The target is a KTSC domain containing protein from an uncultured Caudovirales phage.

Target sequence: MTELIAKPIVKNKMWIVESEGTKVGNIMSVDEGGVVYLHDDQRETFPTIKILQKKYNIEFVKAEKPKKEKLDTYEVYGFPTNSAPQNQVLDVQRYLPIYTKGSKSKSFFCAGYYIIKFSSTWVRAYCPKLITLNRYEYQGPFKTQERMVEAMREANGQ

Starting minibinder sequence: GEFEFPDFGPIESPEEYREAKRILKKLLKAYPKYGSKLFKSKKEEEKFEKYAEKLGNNIYDYEQYVKKNQ

Computed backbone of the complex, before any changes:
Amino acid sequence: MTELIAKPIVKNKMWIVESEGTKVGNIMSVDEGGVVYLHDDQRETFPTIKILQKKYNIEFVKAEKPKKEKLDTYEVYGFPTNSAPQNQVLDVQRYLPIYTKGSKSKSFFCAGYYIIKFSSTWVRAYCPKLITLNRYEYQGPFKTQERMVEAMREANGQ
Amino acid sequence: GEFEFPDFGPIESPEEYREAKRILKKLLKAYPKYGSKLFKSKKEEEKFEKYAEKLGNNIYDYEQYVKKNQ
């Protein structure tokens, strides 16, 4: 028995289609309620999602949100991040709490809240890349969004 | 040039997941214009659709991984 289930990846824009737990294709929205169904090497268009649903007998299910990640809050040397940090290093010259997002990653991030001057104004940043802080004037790290916003207002003369 | 689609490997963190979803939402907002009739070549359309499919598959895999490890 072949049962097709469409699981949303982006609400109302894209779905992954499964057959018996195996990905078999995807559905993407186009203009005016139309959809494109990509499966195997075939591309089919339909004027509505309901026509596609009826042709293939697809069951559309509700999105399943990963809730455990929303409860995971991390720190690097006392500064917040919402990614599980790895390769943690404190840059003692600049007092930057540096980490990577994966054990093999060579992309370095700075935990906490910052303000950065890209041009003429200071803008807020959360967990920016180290290379950004090497390139532009910044202030931080701040431990809270409130302290960052206060600093940004002062820096912009607000 | 300056507008480039990052090549995501497997998603391994919540931050990568949120960034991947943000990028995919942005691409799919633009896609109706390209997917209906505005691509200048079939090759260009196929690249967009293959990239969106790959990114969507990576997001799906991460969601399944998180579900199994709840």
């Amino acid at each position: 028995m072949t049962e097709l289930i469409a699981k949303p990846i982006v609400k109302n824009k894209m779905w992954i289609v499964e057959s018996e737990g195996t990905k078999v294709g995807n559905i993407m929205s186009v203009d005016e309620g139309g959809v494109v169904y990509l499966h195997d090497d075939q591309r089919e268009t339909f004027p509505t999602i309901k026509i596609l649903q009826k042709k293939y007998n697809i069951e559309f299910v509700k999105a399943e949100k990963p809730k455990k990640e929303k409860l995971d809050t991390y720190e690097v040397y006392g500064f917040p991040t919402n990614s599980a940090p790895q390769n943690q290093v404190l840059d003692v010259q600049r007092y930057l709490p540096i980490y990577t997002k994966g054990s093999k990653s060579k992309s370095f991030f700075c935990a906490g809240y910052y303000i950065i001057k890209f041009s003429s104004t200071w803008v807020r940043a959360y967990c920016p890349k180290l290379i950004t802080l090497n390139r532009y004037e910044y202030q931080g790290p701040f431990k809270t969004q409130e302290r960052m916003v206060e600093a940004m207002r002062e820096a912009n003369g607000q | 040039g300056e507008f480039e689609f990052p090549d995501f490997g497997p998603i391994e963190s919540p931050e990568e997941y949120r960034e991947a979803k943000r990028i995919l939402k942005k691409l799919l907002k633009a896609y109706p214009k390209y997917g209906s009739k505005l691509f200048k070549s079939k090759k260009e359309e196929e690249k967009f659709e293959k990239y969106a499919e790959k990114l969507g598959n990576n997001i799906y895999d991460y969601e399944q991984y998180v579900k199994k490890n709840q």

All structures and binding outcomes here come from computation, not measurement.

The first candidate changes the binder's first helix with R18W and K21Y. R18 has no stable contact, while K21 hydrogen-bonds to the backbone of target I9. Is the prediction a gain, a loss or no change?

Result: A predicted gain. The binder shifts, setting W18 against target K68 and Y21 against target V10 and K65, while binder Y17 and N57 gain hydrogen bonds to target K65 and N26, respectively. The rings probably suit the long carbon stems of the target's lysines, though neither substitution can take the credit alone. Both are kept in the parent sequence, the best design so far.

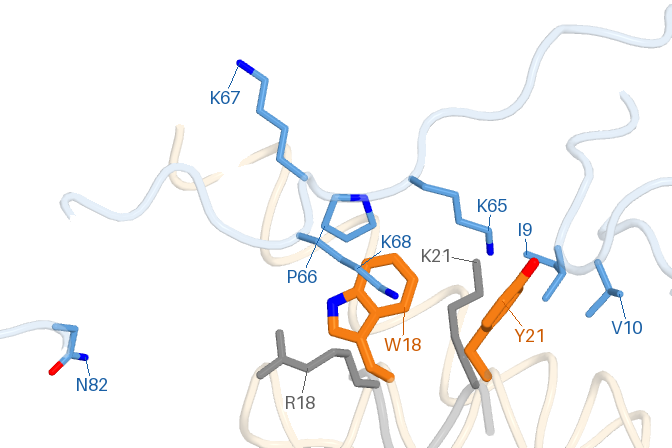
K21Y and R18W near target V10, K65 and K68, with old side chains gray, new ones orange and target residues blue. In every panel, a dashed line is a polar contact in that particular model; the text goes by what most predictions agree on, which may be fewer bonds.

Binder K29 only grazes target K13, while N57, in the second helix, rests on target K23 and hydrogen-bonds to target N26. Do K29E and N57D improve predicted binding?

Result: No, it is neither better nor worse, and the parent stays. D57 forms a salt bridge with target K23 but gives up the hydrogen bond, plausibly an even trade. E29 remains peripheral.

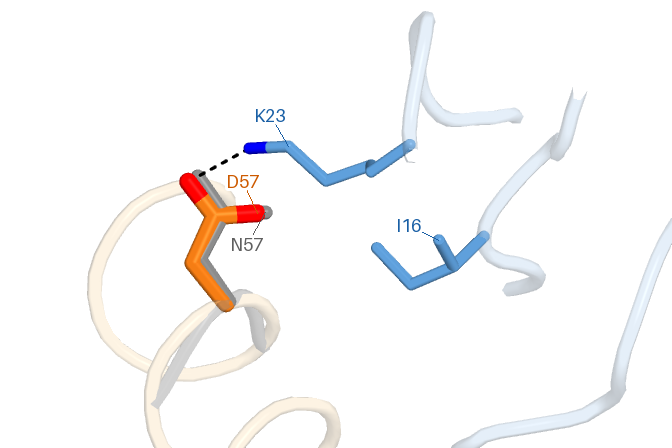
N57D beside target I16 and K23.

Binder Y17 hydrogen-bonds to target K65 and lies against P66, whereas binder E19 has no regular partner. Is the binder predicted to be worse than its parent after Y17N and E19K?

Result: Yes, it is expected to bind worse, and the pair is dropped. Neither new residue holds a contact, and the shifted binder loses W18's contact with target K68 and E63's salt bridge with target K65. Removing the tyrosine may loosen this whole patch, although the charge reversal could contribute.

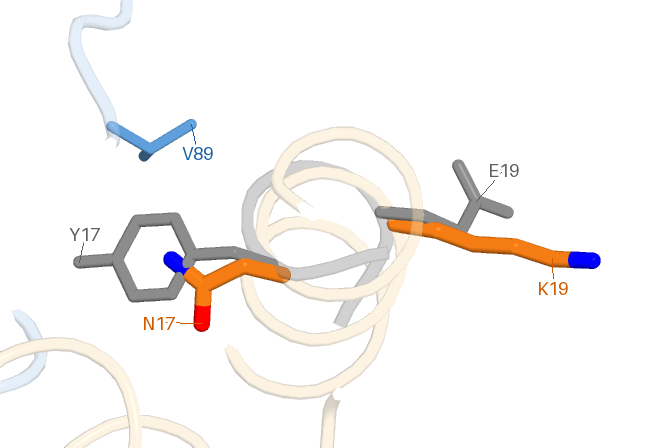
Y17N and E19K, shown with target V89.

N57Y puts an aromatic ring in place of the small binder amide that touches target K23 and N26. Gain, loss or no change?

Result: A large predicted loss, so N57 stays. The candidate cannot be placed reliably on the target, leaving no contacts to interpret. A broad, rigid ring may simply fit this site poorly.

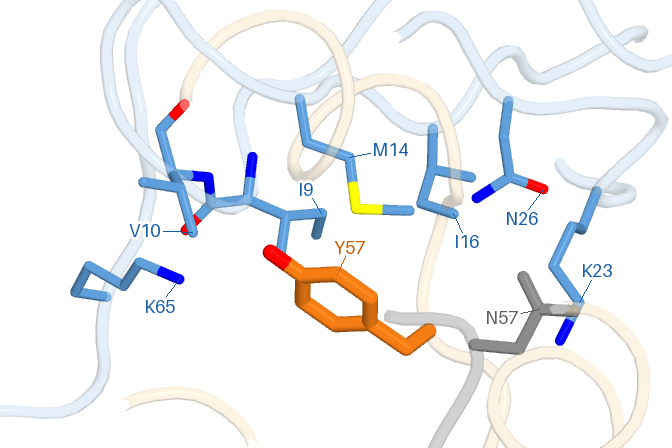
N57Y laid onto the parent's pose, near target I16, K23 and N26.

Binder L28 nestles among target V10, K13, M14 and M28, while binder E15 makes no lasting contact. Is a candidate with E15L and L28G an improvement?

Result: No, it is a predicted regression and is set aside. G28 only brushes target K13, and the pose moves, bringing L15 against target T73 and P80 while binder Y17 and W18 lose contacts. Glycine likely leaves a hydrophobic patch unfilled and may weaken the helix, but its effect is not separated from that of E15L.

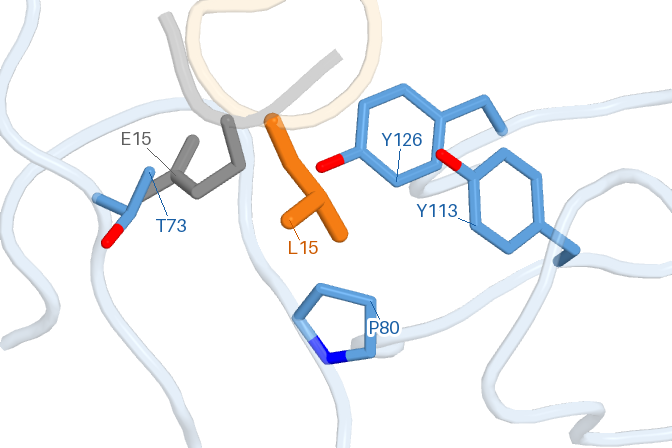
E15L with target T73, P80, Y113 and Y126.

Y17H replaces the binder ring that meets target K65 and P66, and D61E lengthens the acid paired with target K23. Does this combination make a worse binder than the parent?

Result: Yes, predicted binding is far worse, and neither is kept. In the shifted pose, H17 and E61 both lack stable contacts, and binder W18 and Y21 leave target K68 and K65. Both substitutions look conservative, which suggests that exact reach and shape matter at one or both sites.

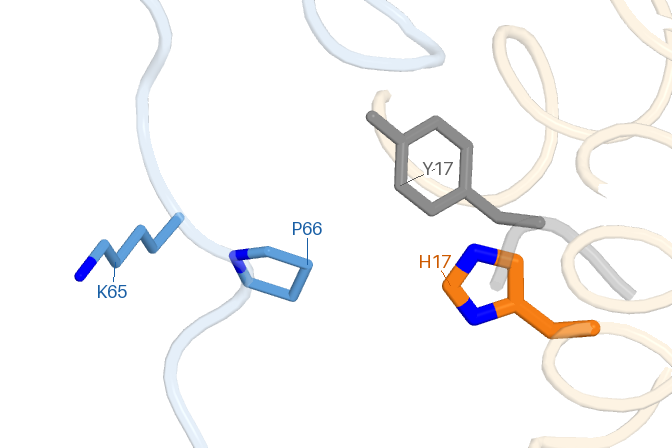
Y17H beside target K65 and P66.

Binder E53 lies against target N26 and L38, a helical turn from N57 and its target partners K23 and N26. Gain, loss or no change from E53Y with N57R?

Result: No appreciable change in predicted binding, so the parent stands. Y53 meets target I16, G25 and N26, while R57 brings its positive charge close to target K23. The first helix moves toward target L71 and D72, giving up other contacts. New packing may roughly offset those losses and the repulsion.

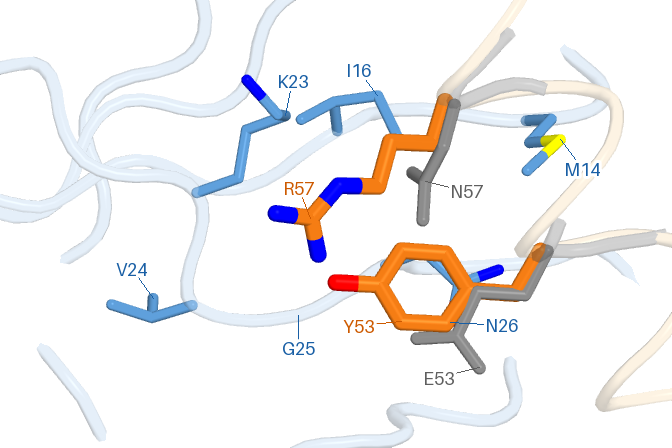
E53Y and N57R with target I16, K23, G25 and N26.

F8 sits in a binder loop without a consistent target contact. Does adding a hydroxyl through F8Y improve binding?

Result: No, modelled binding is about level, and F8 remains. Y8 just skims target R124, and the hydrogen bond to target N26 passes from binder N57 to E53. The loop position seems too peripheral for a hydroxyl to matter.

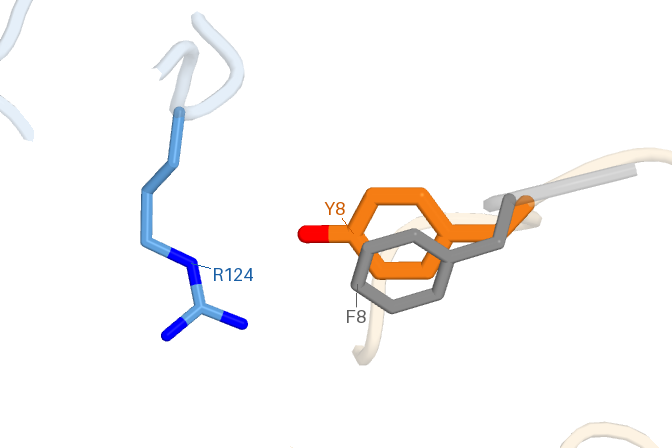
F8Y near target R124.

Binder Y60 sits against target I9, I16, E18 and K23 and hydrogen-bonds to that glutamate, while binder E19 has no steady partner. Is the binder worse after E19N and Y60K?

Result: Yes, it is predicted to bind far worse, and the candidate is discarded. It adopts a different pose in which neither new residue engages the target. A likely explanation is that a flexible, charged lysine cannot cover the isoleucines as a ring does, though E19N is not ruled out.

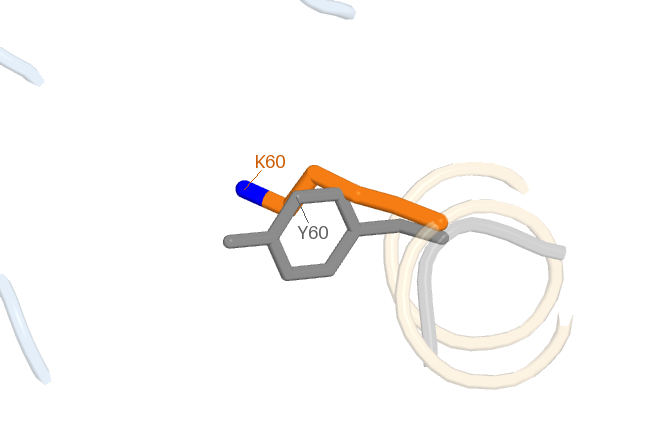
Y60K, with the parent binder laid onto the candidate's pose.

Binder L24 touches target V10 and M14, and binder E63 forms a salt bridge with target K65 while leaning on P66. Do L24K and E63Q bring a gain, a loss or no change?

Result: A large computed loss, so the parent is retained. No trustworthy pose emerges. Pressing a charge onto a hydrophobic patch is probably costly, and neutralizing E63 may add to the cost.

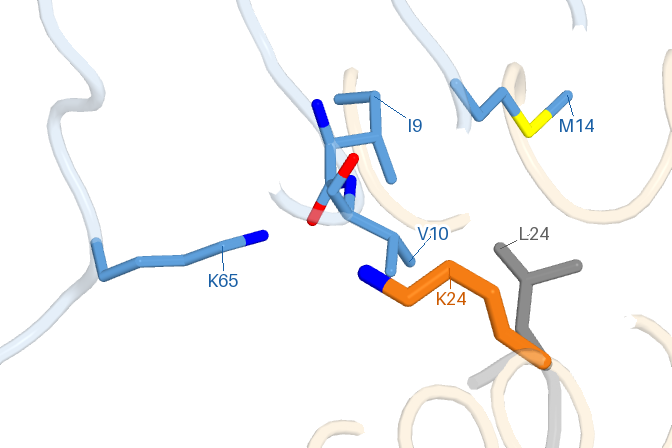
L24K laid onto the parent's pose, near target I9, V10 and M14.

W18R restores the binder's original arginine where tryptophan lies against target K68. G56A adds a methyl group where the binder only just reaches target I9, M14 and I16. Is the pair an improvement?

Result: No, the prediction is a regression, and neither carries forward. A56 contacts target M14, but R18 merely grazes target R124 and A125, and the shifted Y17 and Y21 let go of target K65. This fits a role for W18 in steadying the patch, although the extra methyl could also displace the binder.

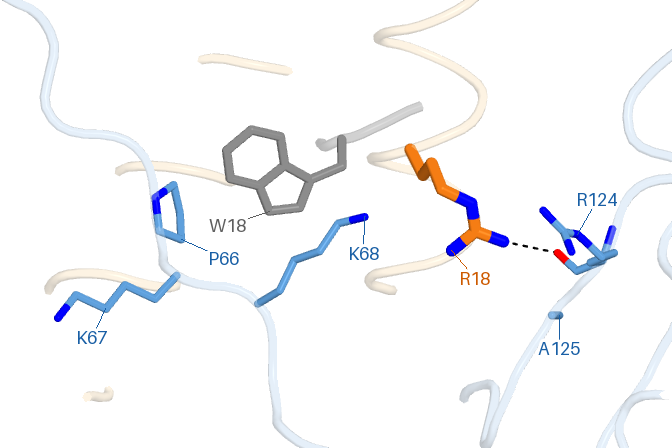
W18R with target K68, R124 and A125.

Binder K25 rests on target V10, and binder E53 on target N26 and L38. Do the hydrophobic substitutions K25M and E53F leave the binder worse than its parent?

Result: No, it is predicted to bind about as well, and the parent stays. M25 keeps the same partner, while F53 spreads across target M14, N26, I27, M28, V36 and L38. Binder E45 loses its salt bridge to target R43, which may cancel any benefit. Touching more residues does not guarantee a better prediction.

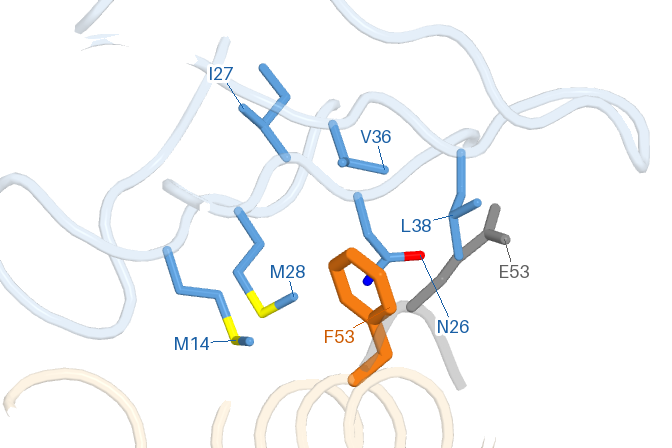
E53F among target M14, N26, M28, V36 and L38.

Y31F removes the hydroxyl from a first-helix binder ring that touches target V30. Gain, loss or no change?

Result: Essentially no predicted change, and Y31 is retained. F31 has no persistent contact, suggesting that the touch on target V30 contributes little in this pose.

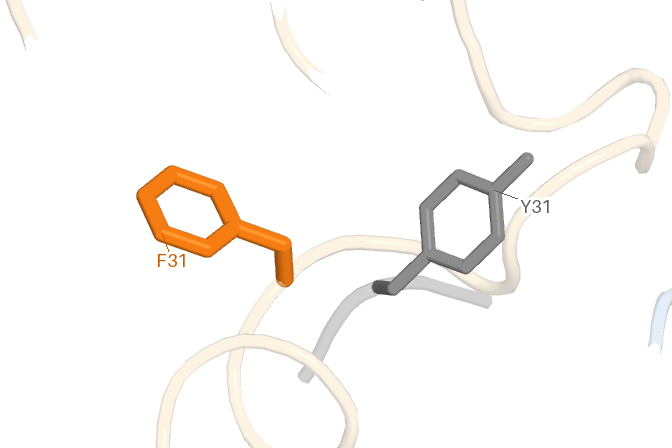
Y31F, with the parent binder overlaid on the candidate's pose.

Y60V puts a small, branched hydrophobic residue in place of the binder ring that spans target I9, I16, E18 and K23. Does it improve binding?

Result: No, it is a large predicted regression, and Y60 stays. The complex has no dependable pose. Because this substitution comes alone, it shows that position 60 matters to the prediction. Valine probably lacks the reach to cover the site, and it is also less comfortable in a helix.

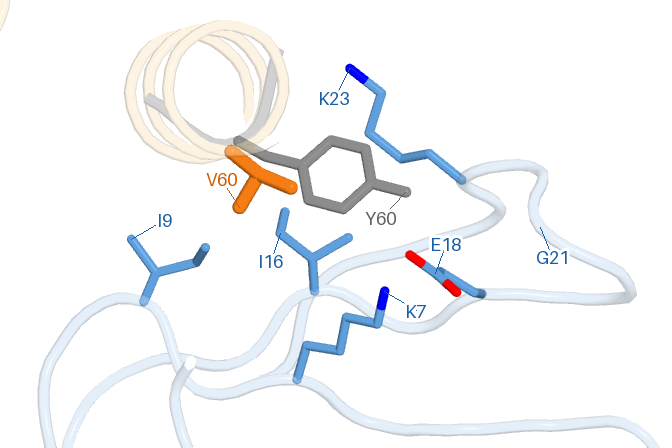
Y60V laid onto the parent's pose, near target I9, I16, E18 and K23.

P32, late in the binder's first helix, lies against target V30 and D31. Is the binder worse than its parent after P32F?

Result: No, it is predicted to bind better, and P32F joins the parent sequence. F32 contacts target K13, S29 and E32, and its backbone hydrogen-bonds to the backbones of target D31 and E32. Proline has no amide hydrogen and restricts the chain, so replacing it may allow this pairing while adding a broad packing surface.

The pose also shifts. Binder P14 reaches target D72 and Y74, and binder E15 hydrogen-bonds to that tyrosine, while binder Y17 leaves target K65 and P66 and binder Y21 leaves target V10. Some of the benefit may therefore arise far from the substitution.

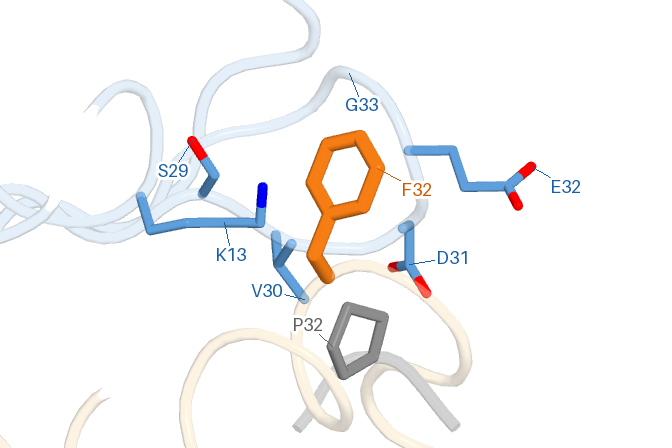
P32F with target K13, S29, V30, D31 and E32.

In this parent, Y60 still hydrogen-bonds to target E18, and E63 still pairs with target K65. Gain, loss or no change from Y60F with E63A?

Result: A predicted loss, so both are dropped. F60 occupies the same site and A63 still touches target P66, but the hydrogen bond and salt bridge are gone, as are the contacts of binder P14 and E15 with target Y74. Packing alone appears insufficient at one or both positions.

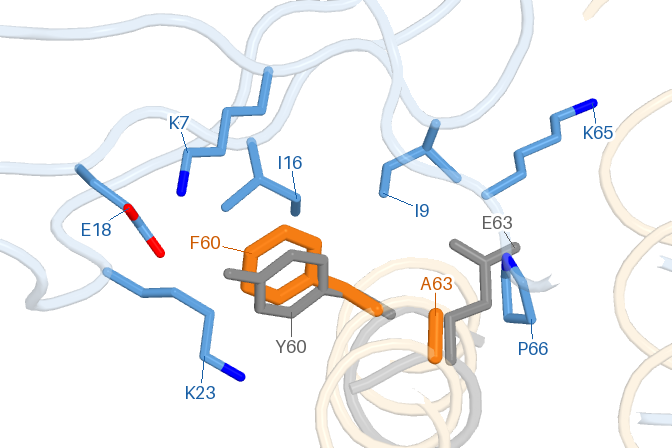
Y60F and E63A with target I9, I16, E18, K65 and P66.

Binder Y31 now lies against target M28, V30 and V36 and shares a backbone hydrogen bond with target D31, while binder E46 touches target R43. Do Y31F and E46L improve binding?

Result: No, computed binding is neither better nor worse, and the parent is unchanged. Both new side chains keep the old packing partners, although the backbone bond at position 31 disappears. Neither the hydroxyl nor the charge seems essential here.

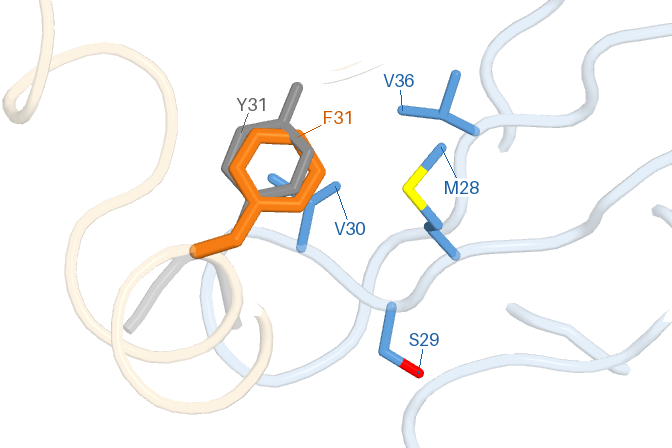
Y31F beside target M28, S29, V30 and V36.

The best design overall carries R18W, K21Y and P32F. It is predicted to bind far better than the starting minibinder, with a confidently modelled interface.

Final sequence: GEFEFPDFGPIESPEEYWEAYRILKKLLKAYFKYGSKLFKSKKEEEKFEKYAEKLGNNIYDYEQYVKKNQ

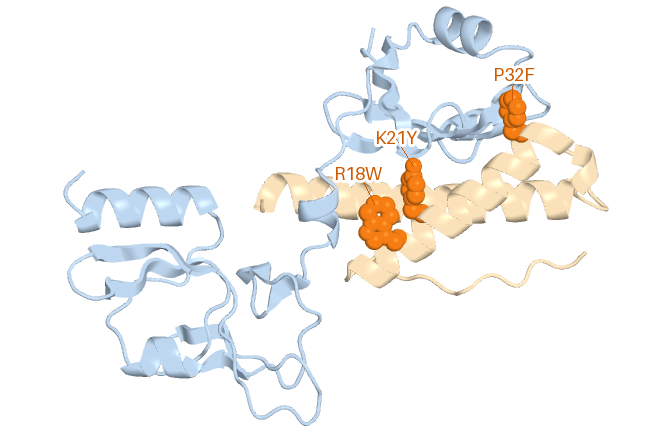
The whole final complex, with the target pale blue, the binder pale orange and side chains that differ from the start as orange spheres.

The predictions favor a binder that covers the target's hydrophobic strand residues. Binder L24 and L28 supply nonpolar bulk over target V10 and M14, while binder Y60 covers target I9 and I16 and hydrogen-bonds to target E18. Around this center, acidic side chains meet the target's positive charges: binder E45 and E49 pair with target R43, binder D61 with target K23, and binder E63 with target K65.

Aromatic residues along the binder's first helix are also favored. F32 has the clearest support, combining packing with backbone bonds to the target's D31 and E32 loop. Binder Y17 and W18 end up against target L71, with W18 also reaching target K68 and D72. Y21 arrives together with W18 but has no steady contact in the final pose, so its own value is uncertain. Binder position 31 accepts either tyrosine or phenylalanine, and candidates with rings at 53 show no net gain.

The predictions argue against valine at binder position 60 and tyrosine at 57. With less certainty, because the substitutions come in pairs, they also discourage lysine at 24 or 60, glycine at 28, smaller polar residues at 17, a return to arginine at 18, and disturbing the polar contacts of Y60, D61 and E63.